# Mutating a minibinder against an Armatimonadota tetratricopeptide repeat protein

The target was a tetratricopeptide repeat protein from an Armatimonadota bacterium, possibly a single domain of it.

Target sequence: MGAQPAREEMDARYARGVELRINGQYDEAIQILDSILEADPGHVQARHEKALALCYSGLFDESIAEFERVREEAPDFLQARNNLGLTYAMLGMNDEAKAEFQFVLARDPNNEVALKNIVYFQ

Starting binder sequence: MTEEEIEEFEKALREKLSEIAEERGISPEAFENIIYFSVNMAEDGPPSKDYEDNFAERLMEYYKQ

All structures and binding effects described here were predicted by computation, and none was measured.

## p.Glu43Tyr

In the p.Glu43Tyr mutant, the predicted hold on the target was weaker than in the parent, meaning the best design so far. Binder Glu43, in helix 2, had no steady target contact, and the mutant could not be placed with confidence, so contacts did not explain the loss.

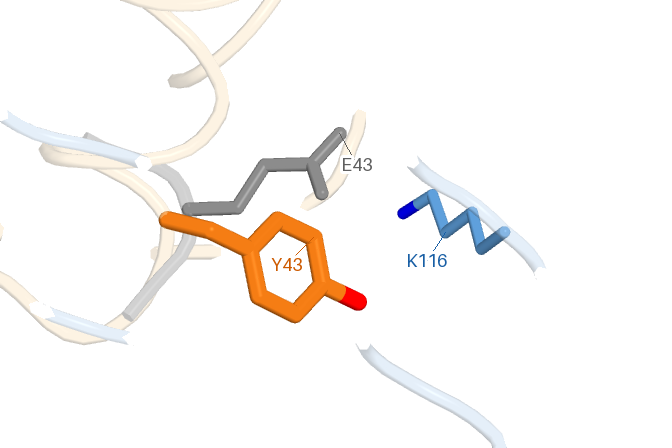
p.Glu43Tyr beside target Lys116, with the old side chain gray, the new one orange and target residues blue. Only one of the repeated predictions is pictured each time, with dashes for its possible hydrogen bonds; the discussion ignores those that don't recur across predictions.

## p.Phe37Tyr

The p.Phe37Tyr mutant was expected to bind less avidly than the parent. From helix 2, binder Phe37 nestled among target Leu86, Ala89, Met90, Asn117, Tyr120 and Phe121. Tyrosine gave no reliable pose, perhaps because this largely nonpolar pocket could not accommodate a hydroxyl.

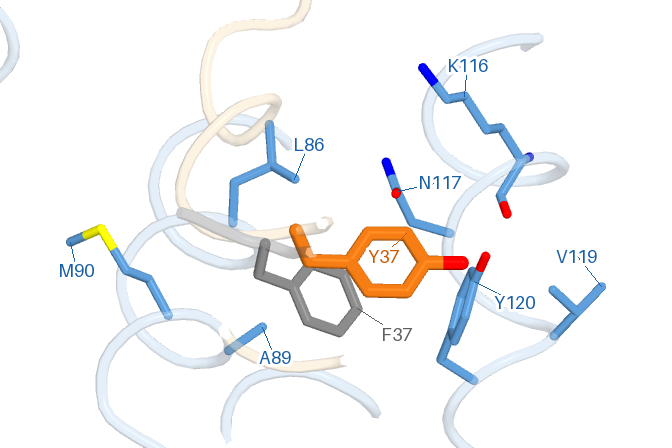
p.Phe37Tyr on the parent's pose, with target Leu86, Ala89, Met90, Asn117 and Tyr120.

## p.Ala42Pro

Honestly, p.Ala42Pro looked like a wash in the predictions. Binder Ala42, in helix 2, had no lasting contact, whereas proline touched target Asn83. That small addition brought no net benefit, and alanine stayed.

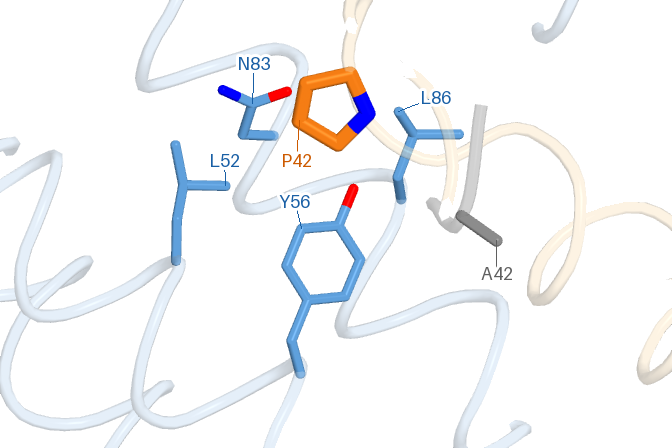
p.Ala42Pro near target Tyr56, Asn83 and Leu86, with the parent laid onto the new pose.

## p.Leu59Phe

The p.Leu59Phe mutant lost much of its predicted affinity. Binder Leu59, in helix 3, lay against target Phe60 and Met90, while phenylalanine left the pose uncertain. A rigid ring was probably too large for a space that suited leucine.

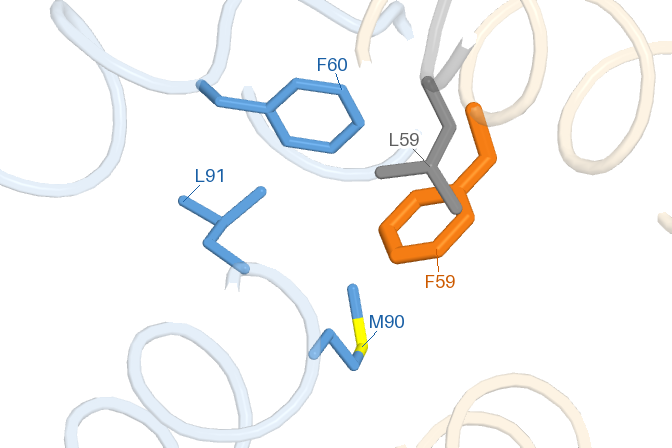
p.Leu59Phe with target Phe60, Met90 and Leu91.

## p.Ser48Asp

As modelled, p.Ser48Asp engaged the target more strongly than the parent did, and it became the new parent. Neither side chain at this binder loop position made a steady contact, although binder Ile34 now reached target Gly92. The benefit was presumably indirect, with aspartate perhaps steadying the loop ahead of helix 3.

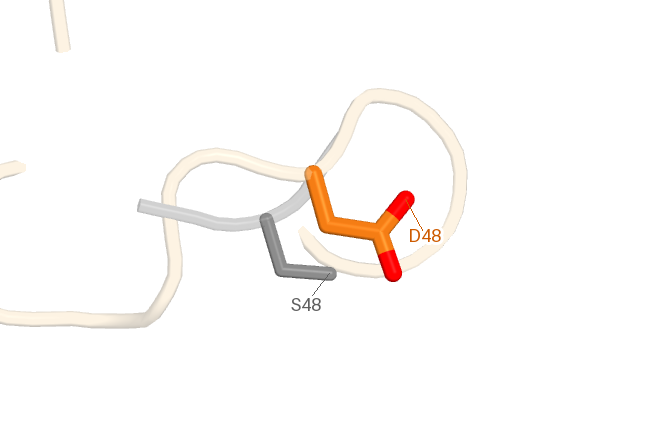
p.Ser48Asp, with no target residue close enough to draw.

## p.Ser38Trp

When p.Ser38Trp was introduced, the computed verdict was severe impairment. Binder Ser38, in helix 2, rested against target Met90, and no dependable pose emerged with tryptophan. So close to that methionine, the large indole probably had no room.

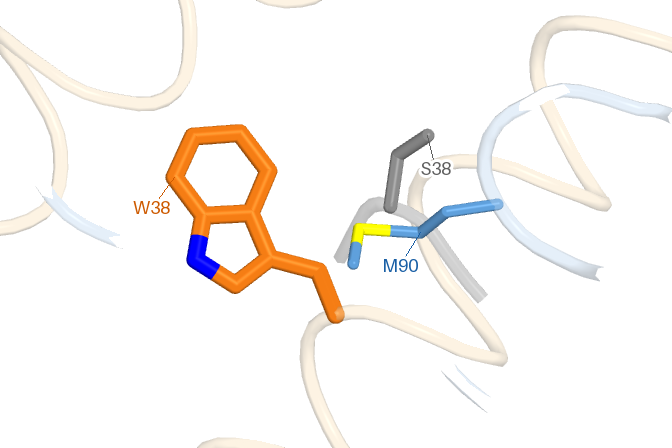
p.Ser38Trp beside target Met90.

## p.Tyr62Phe

With p.Tyr62Phe, the binder's predicted hold was stronger, and the mutation was carried forward. At this helix 3 position, both rings leaned on target Phe60 and Leu91. Dropping the hydroxyl may have spared the cost of stripping water from a polar group beside a nonpolar patch.

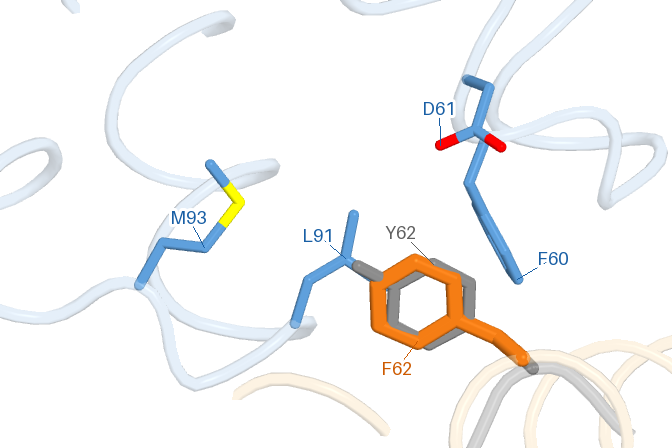
p.Tyr62Phe with target Phe60, Asp61, Leu91 and Met93.

## p.Arg58Ser

The p.Arg58Ser mutant was predicted to bind more avidly and replaced the parent. Binder Arg58, in helix 3, had touched target Gly58. Serine kept that contact and added target Phe60, though binder Ser38 slipped off target Met90. A short side chain may have let the helix settle closer.

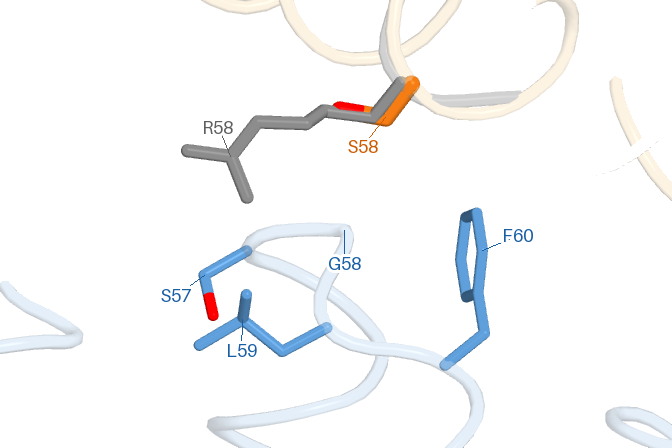
p.Arg58Ser with target Ser57, Gly58, Leu59 and Phe60.

## p.Ile34Val

Frankly, p.Ile34Val looked like a long step backward for predicted binding. Binder Ile34, in helix 2, met target Gly92, and the valine mutant had no trustworthy pose. Losing that one contact hardly explained so large an effect, so the extra carbon may also have supported the binder's own fold.

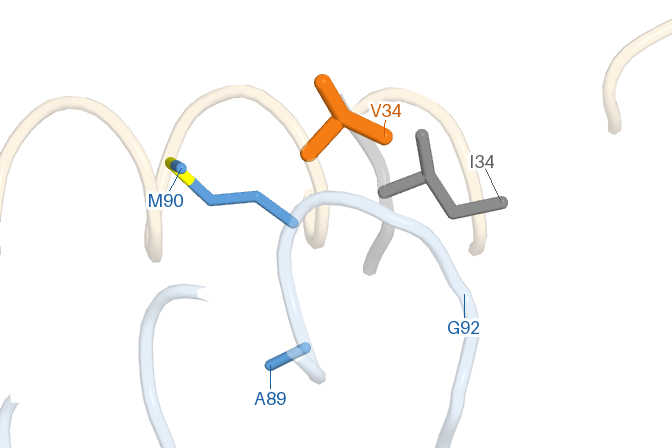
p.Ile34Val with target Ala89, Met90 and Gly92.

## p.Gly45Ser

The p.Gly45Ser mutant suffered a large loss of computed affinity. Binder Gly45, at the end of helix 2, only grazed target Tyr26 and Tyr56. Serine contacted target Leu52 and made a backbone hydrogen bond to target Tyr56.

Elsewhere, binder Tyr36 gained a hydrogen bond to the backbone of target Lys116, binder Asn40 gained one to target Asn117, and binder Glu43 formed a salt bridge with that same lysine. However, binder Asn33, Ile34 and Asp44 lost contacts with target Tyr120, Gly92 and Tyr56, respectively. Glycine may have allowed a backbone shape that seated the helix better.

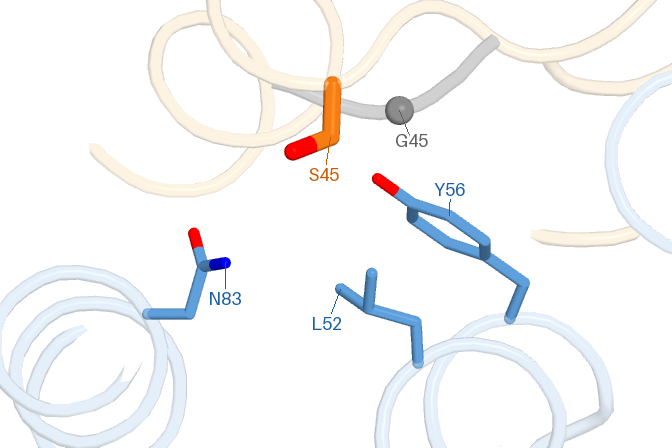
p.Gly45Ser near target Leu52, Tyr56 and Asn83, with the parent laid onto the new pose.

## p.Phe62Tyr

The reversion p.Phe62Tyr engaged the target far less strongly than the parent in the model. The ring still met target Phe60 and Leu91. Binder Tyr36 gained a hydrogen bond to target Asn117 and binder Pro46 reached target Asn23, but binder Ile34 left target Gly92 and binder Asp44 let go of target Tyr56. Again, the hydroxyl seemed unwelcome.

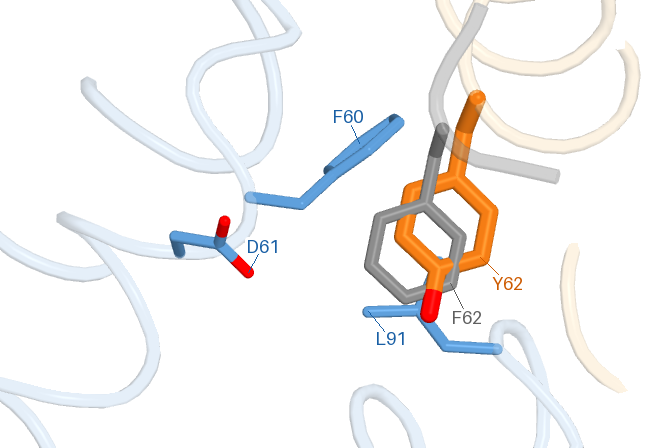
p.Phe62Tyr with target Phe60, Asp61 and Leu91.

## p.Tyr63Arg

Introducing p.Tyr63Arg brought a prediction of heavily impaired binding. Binder Tyr63, in helix 3, rested on target Leu91 and hydrogen-bonded to the backbone of target Met90, Leu91 and Gly92. Arginine yielded no convincing pose, probably because a flexible, charged chain could not replace a ring holding its hydroxyl in position.

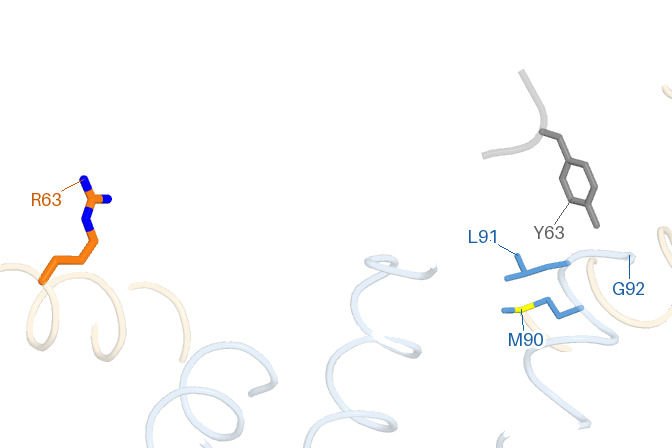
p.Tyr63Arg on the parent's pose, with target Met90, Leu91 and Gly92.

## p.Phe62Leu

In the p.Phe62Leu mutant, the computed hold was much weaker. Binder Phe62 had covered target Phe60 and Leu91, whereas leucine left the placement in doubt. Together with the tyrosine results, this suggested that the site needed a broad aromatic face without a polar tip.

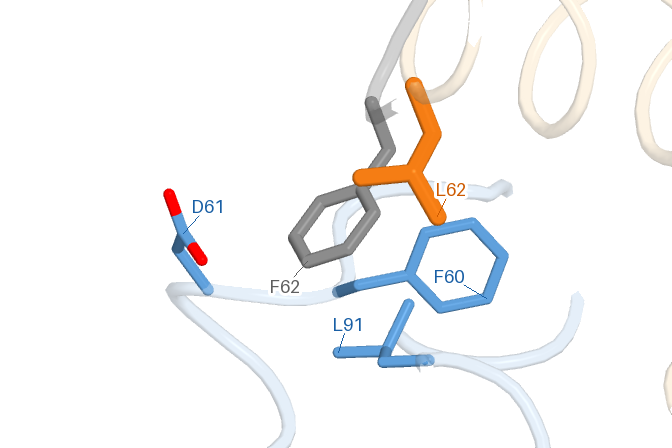
p.Phe62Leu with target Phe60, Asp61 and Leu91.

## p.Asn33Trp

The p.Asn33Trp mutant was expected to bind far less avidly than the parent. Binder Asn33, in helix 2, touched target Tyr120 and hydrogen-bonded to its backbone. Tryptophan gave no reliable pose, plausibly because it removed the amide and crowded the site.

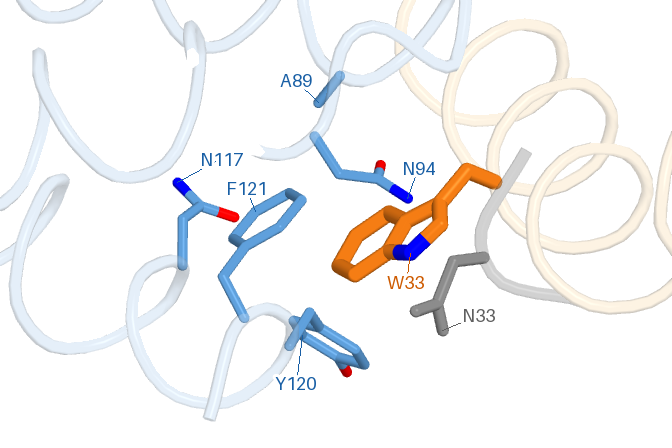
p.Asn33Trp on the parent's pose, with target Asn117, Tyr120 and Phe121.

## p.Leu59Tyr

In truth, p.Leu59Tyr looked like a major setback in the predictions. Binder Leu59 had sat on target Phe60 and Met90, but the mutant adopted another pose, with tyrosine against target Gln45. As with phenylalanine, the ring apparently did not fit the original site.

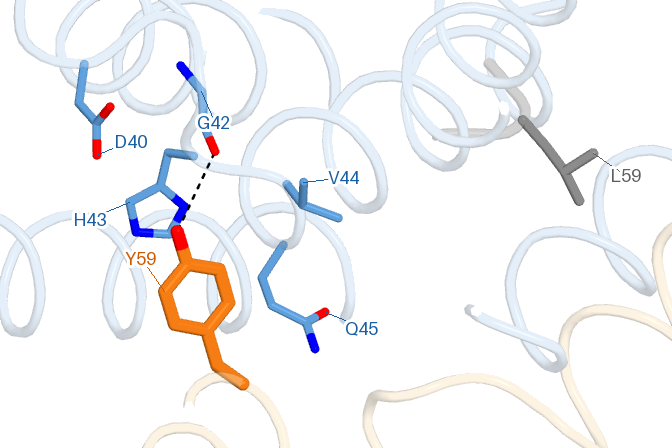
p.Leu59Tyr near target His43, Val44 and Gln45, with the parent laid onto the new pose.

## p.Leu59Glu

Predicted affinity fell sharply in the p.Leu59Glu mutant. The pose changed, and glutamate made no steady contact in place of leucine's with target Phe60 and Met90. Burying a charge there was probably costly, so polarity appeared to matter as well as size.

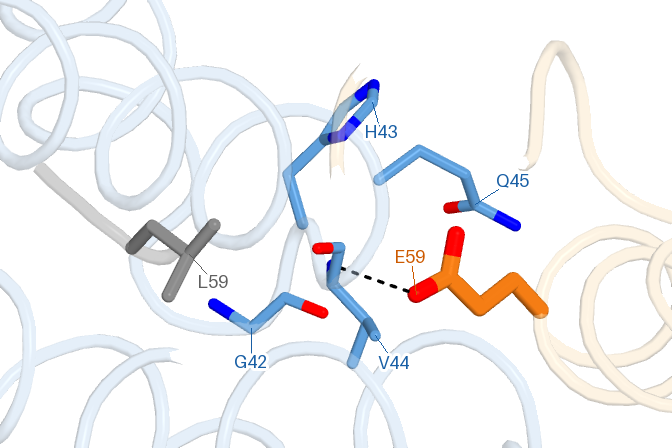
p.Leu59Glu near target His43, Val44 and Gln45, with the parent laid onto the new pose.

## p.Tyr51Leu

The p.Tyr51Leu mutant was modelled as engaging the target much less strongly than the parent. Binder Tyr51, in helix 3, lay against target Tyr26 and Tyr56 and hydrogen-bonded to the latter's backbone. Leucine, which gave no credible pose, may have suffered because its side chain cannot form a hydrogen bond.

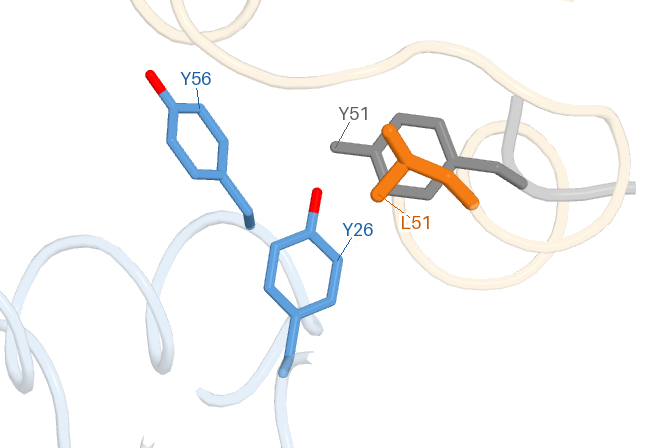
p.Tyr51Leu with target Tyr26 and Tyr56.

## p.Tyr51Arg

With p.Tyr51Arg, the computed verdict was serious impairment. The pose became uncertain once binder Tyr51 no longer met target Tyr26 and Tyr56. Arginine can donate hydrogen bonds, so its length or charge was the likelier problem.

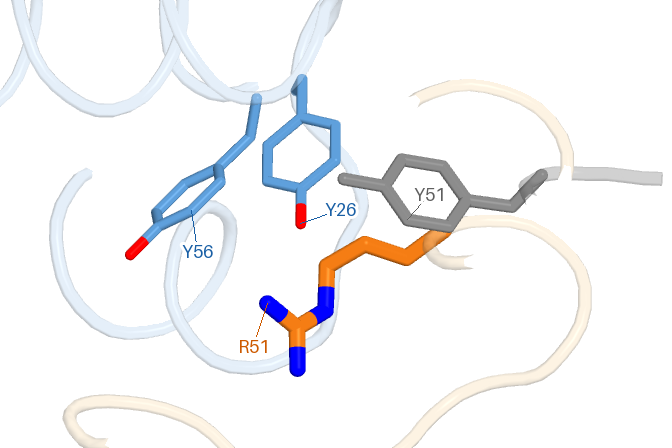
p.Tyr51Arg with target Tyr26 and Tyr56.

## p.Tyr51Gln

In the p.Tyr51Gln mutant, the predicted hold was stronger, and the mutation was kept. Glutamine gave up tyrosine's contacts with target Tyr56, stayed on target Tyr26, and both touched target Gly24 and hydrogen-bonded to its backbone. A neutral hydrogen-bond donor, which neither leucine nor arginine offered, seemed to suit the site.

Binder Tyr36 and Asn40 also gained hydrogen bonds to target Asn117, and binder Ser38 returned to target Met90. Meanwhile, binder Ile34 and Met41 lost contact with target Gly92 and Cys55, respectively, and binder Asp44 lost its hydrogen bond to target Tyr56.

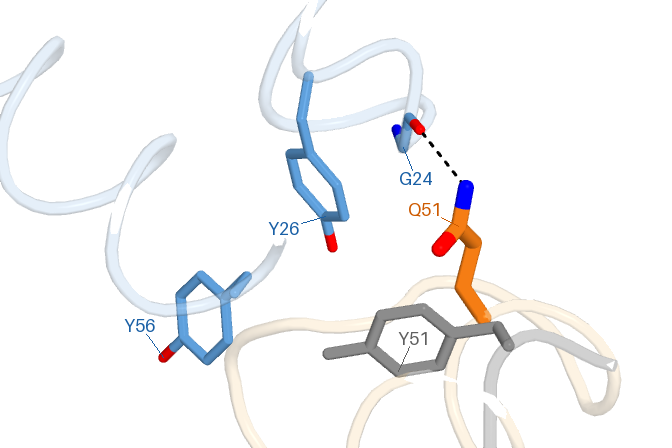
p.Tyr51Gln with target Gly24, Tyr26 and Tyr56.

## The resulting design

The best design combined p.Ser48Asp, p.Tyr62Phe, p.Arg58Ser and p.Tyr51Gln. It was predicted to bind far better than the starting binder, with a confidently modelled interface.

Final binder sequence: MTEEEIEEFEKALREKLSEIAEERGISPEAFENIIYFSVNMAEDGPPDKDQEDNFAESLMEFYKQ

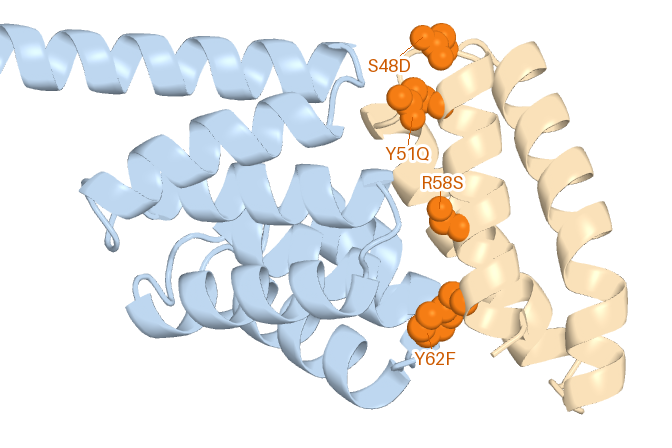
The final complex, with the target pale blue, the binder pale orange and the mutated side chains as orange spheres.

## What this target wants from a binder

The predictions favored a close nonpolar fit around target Phe60, Met90 and Leu91. On binder helix 3, that meant leucine at 59 and phenylalanine at 62, supported by Phe55. On binder helix 2, Phe37 filled the pocket between target Leu86 and Phe121, while Met41 lay against target Tyr56, Leu86 and Met90.

Around this core, they favored neutral hydrogen-bonding side chains: binder Gln51 and Tyr63 reaching the target backbone, and binder Tyr36 and Asn40 reaching target Asn117. The binder also fared best with small residues at 38, 45 and 58, isoleucine at 34 and aspartate at 48.

The changes to avoid in the binder, as predicted, were hydroxyls on the rings at 37 and 62, leucine at 51 or 62, aromatic bulk at 33, 38, 43 or 59, and charge at 51, 59 or 63.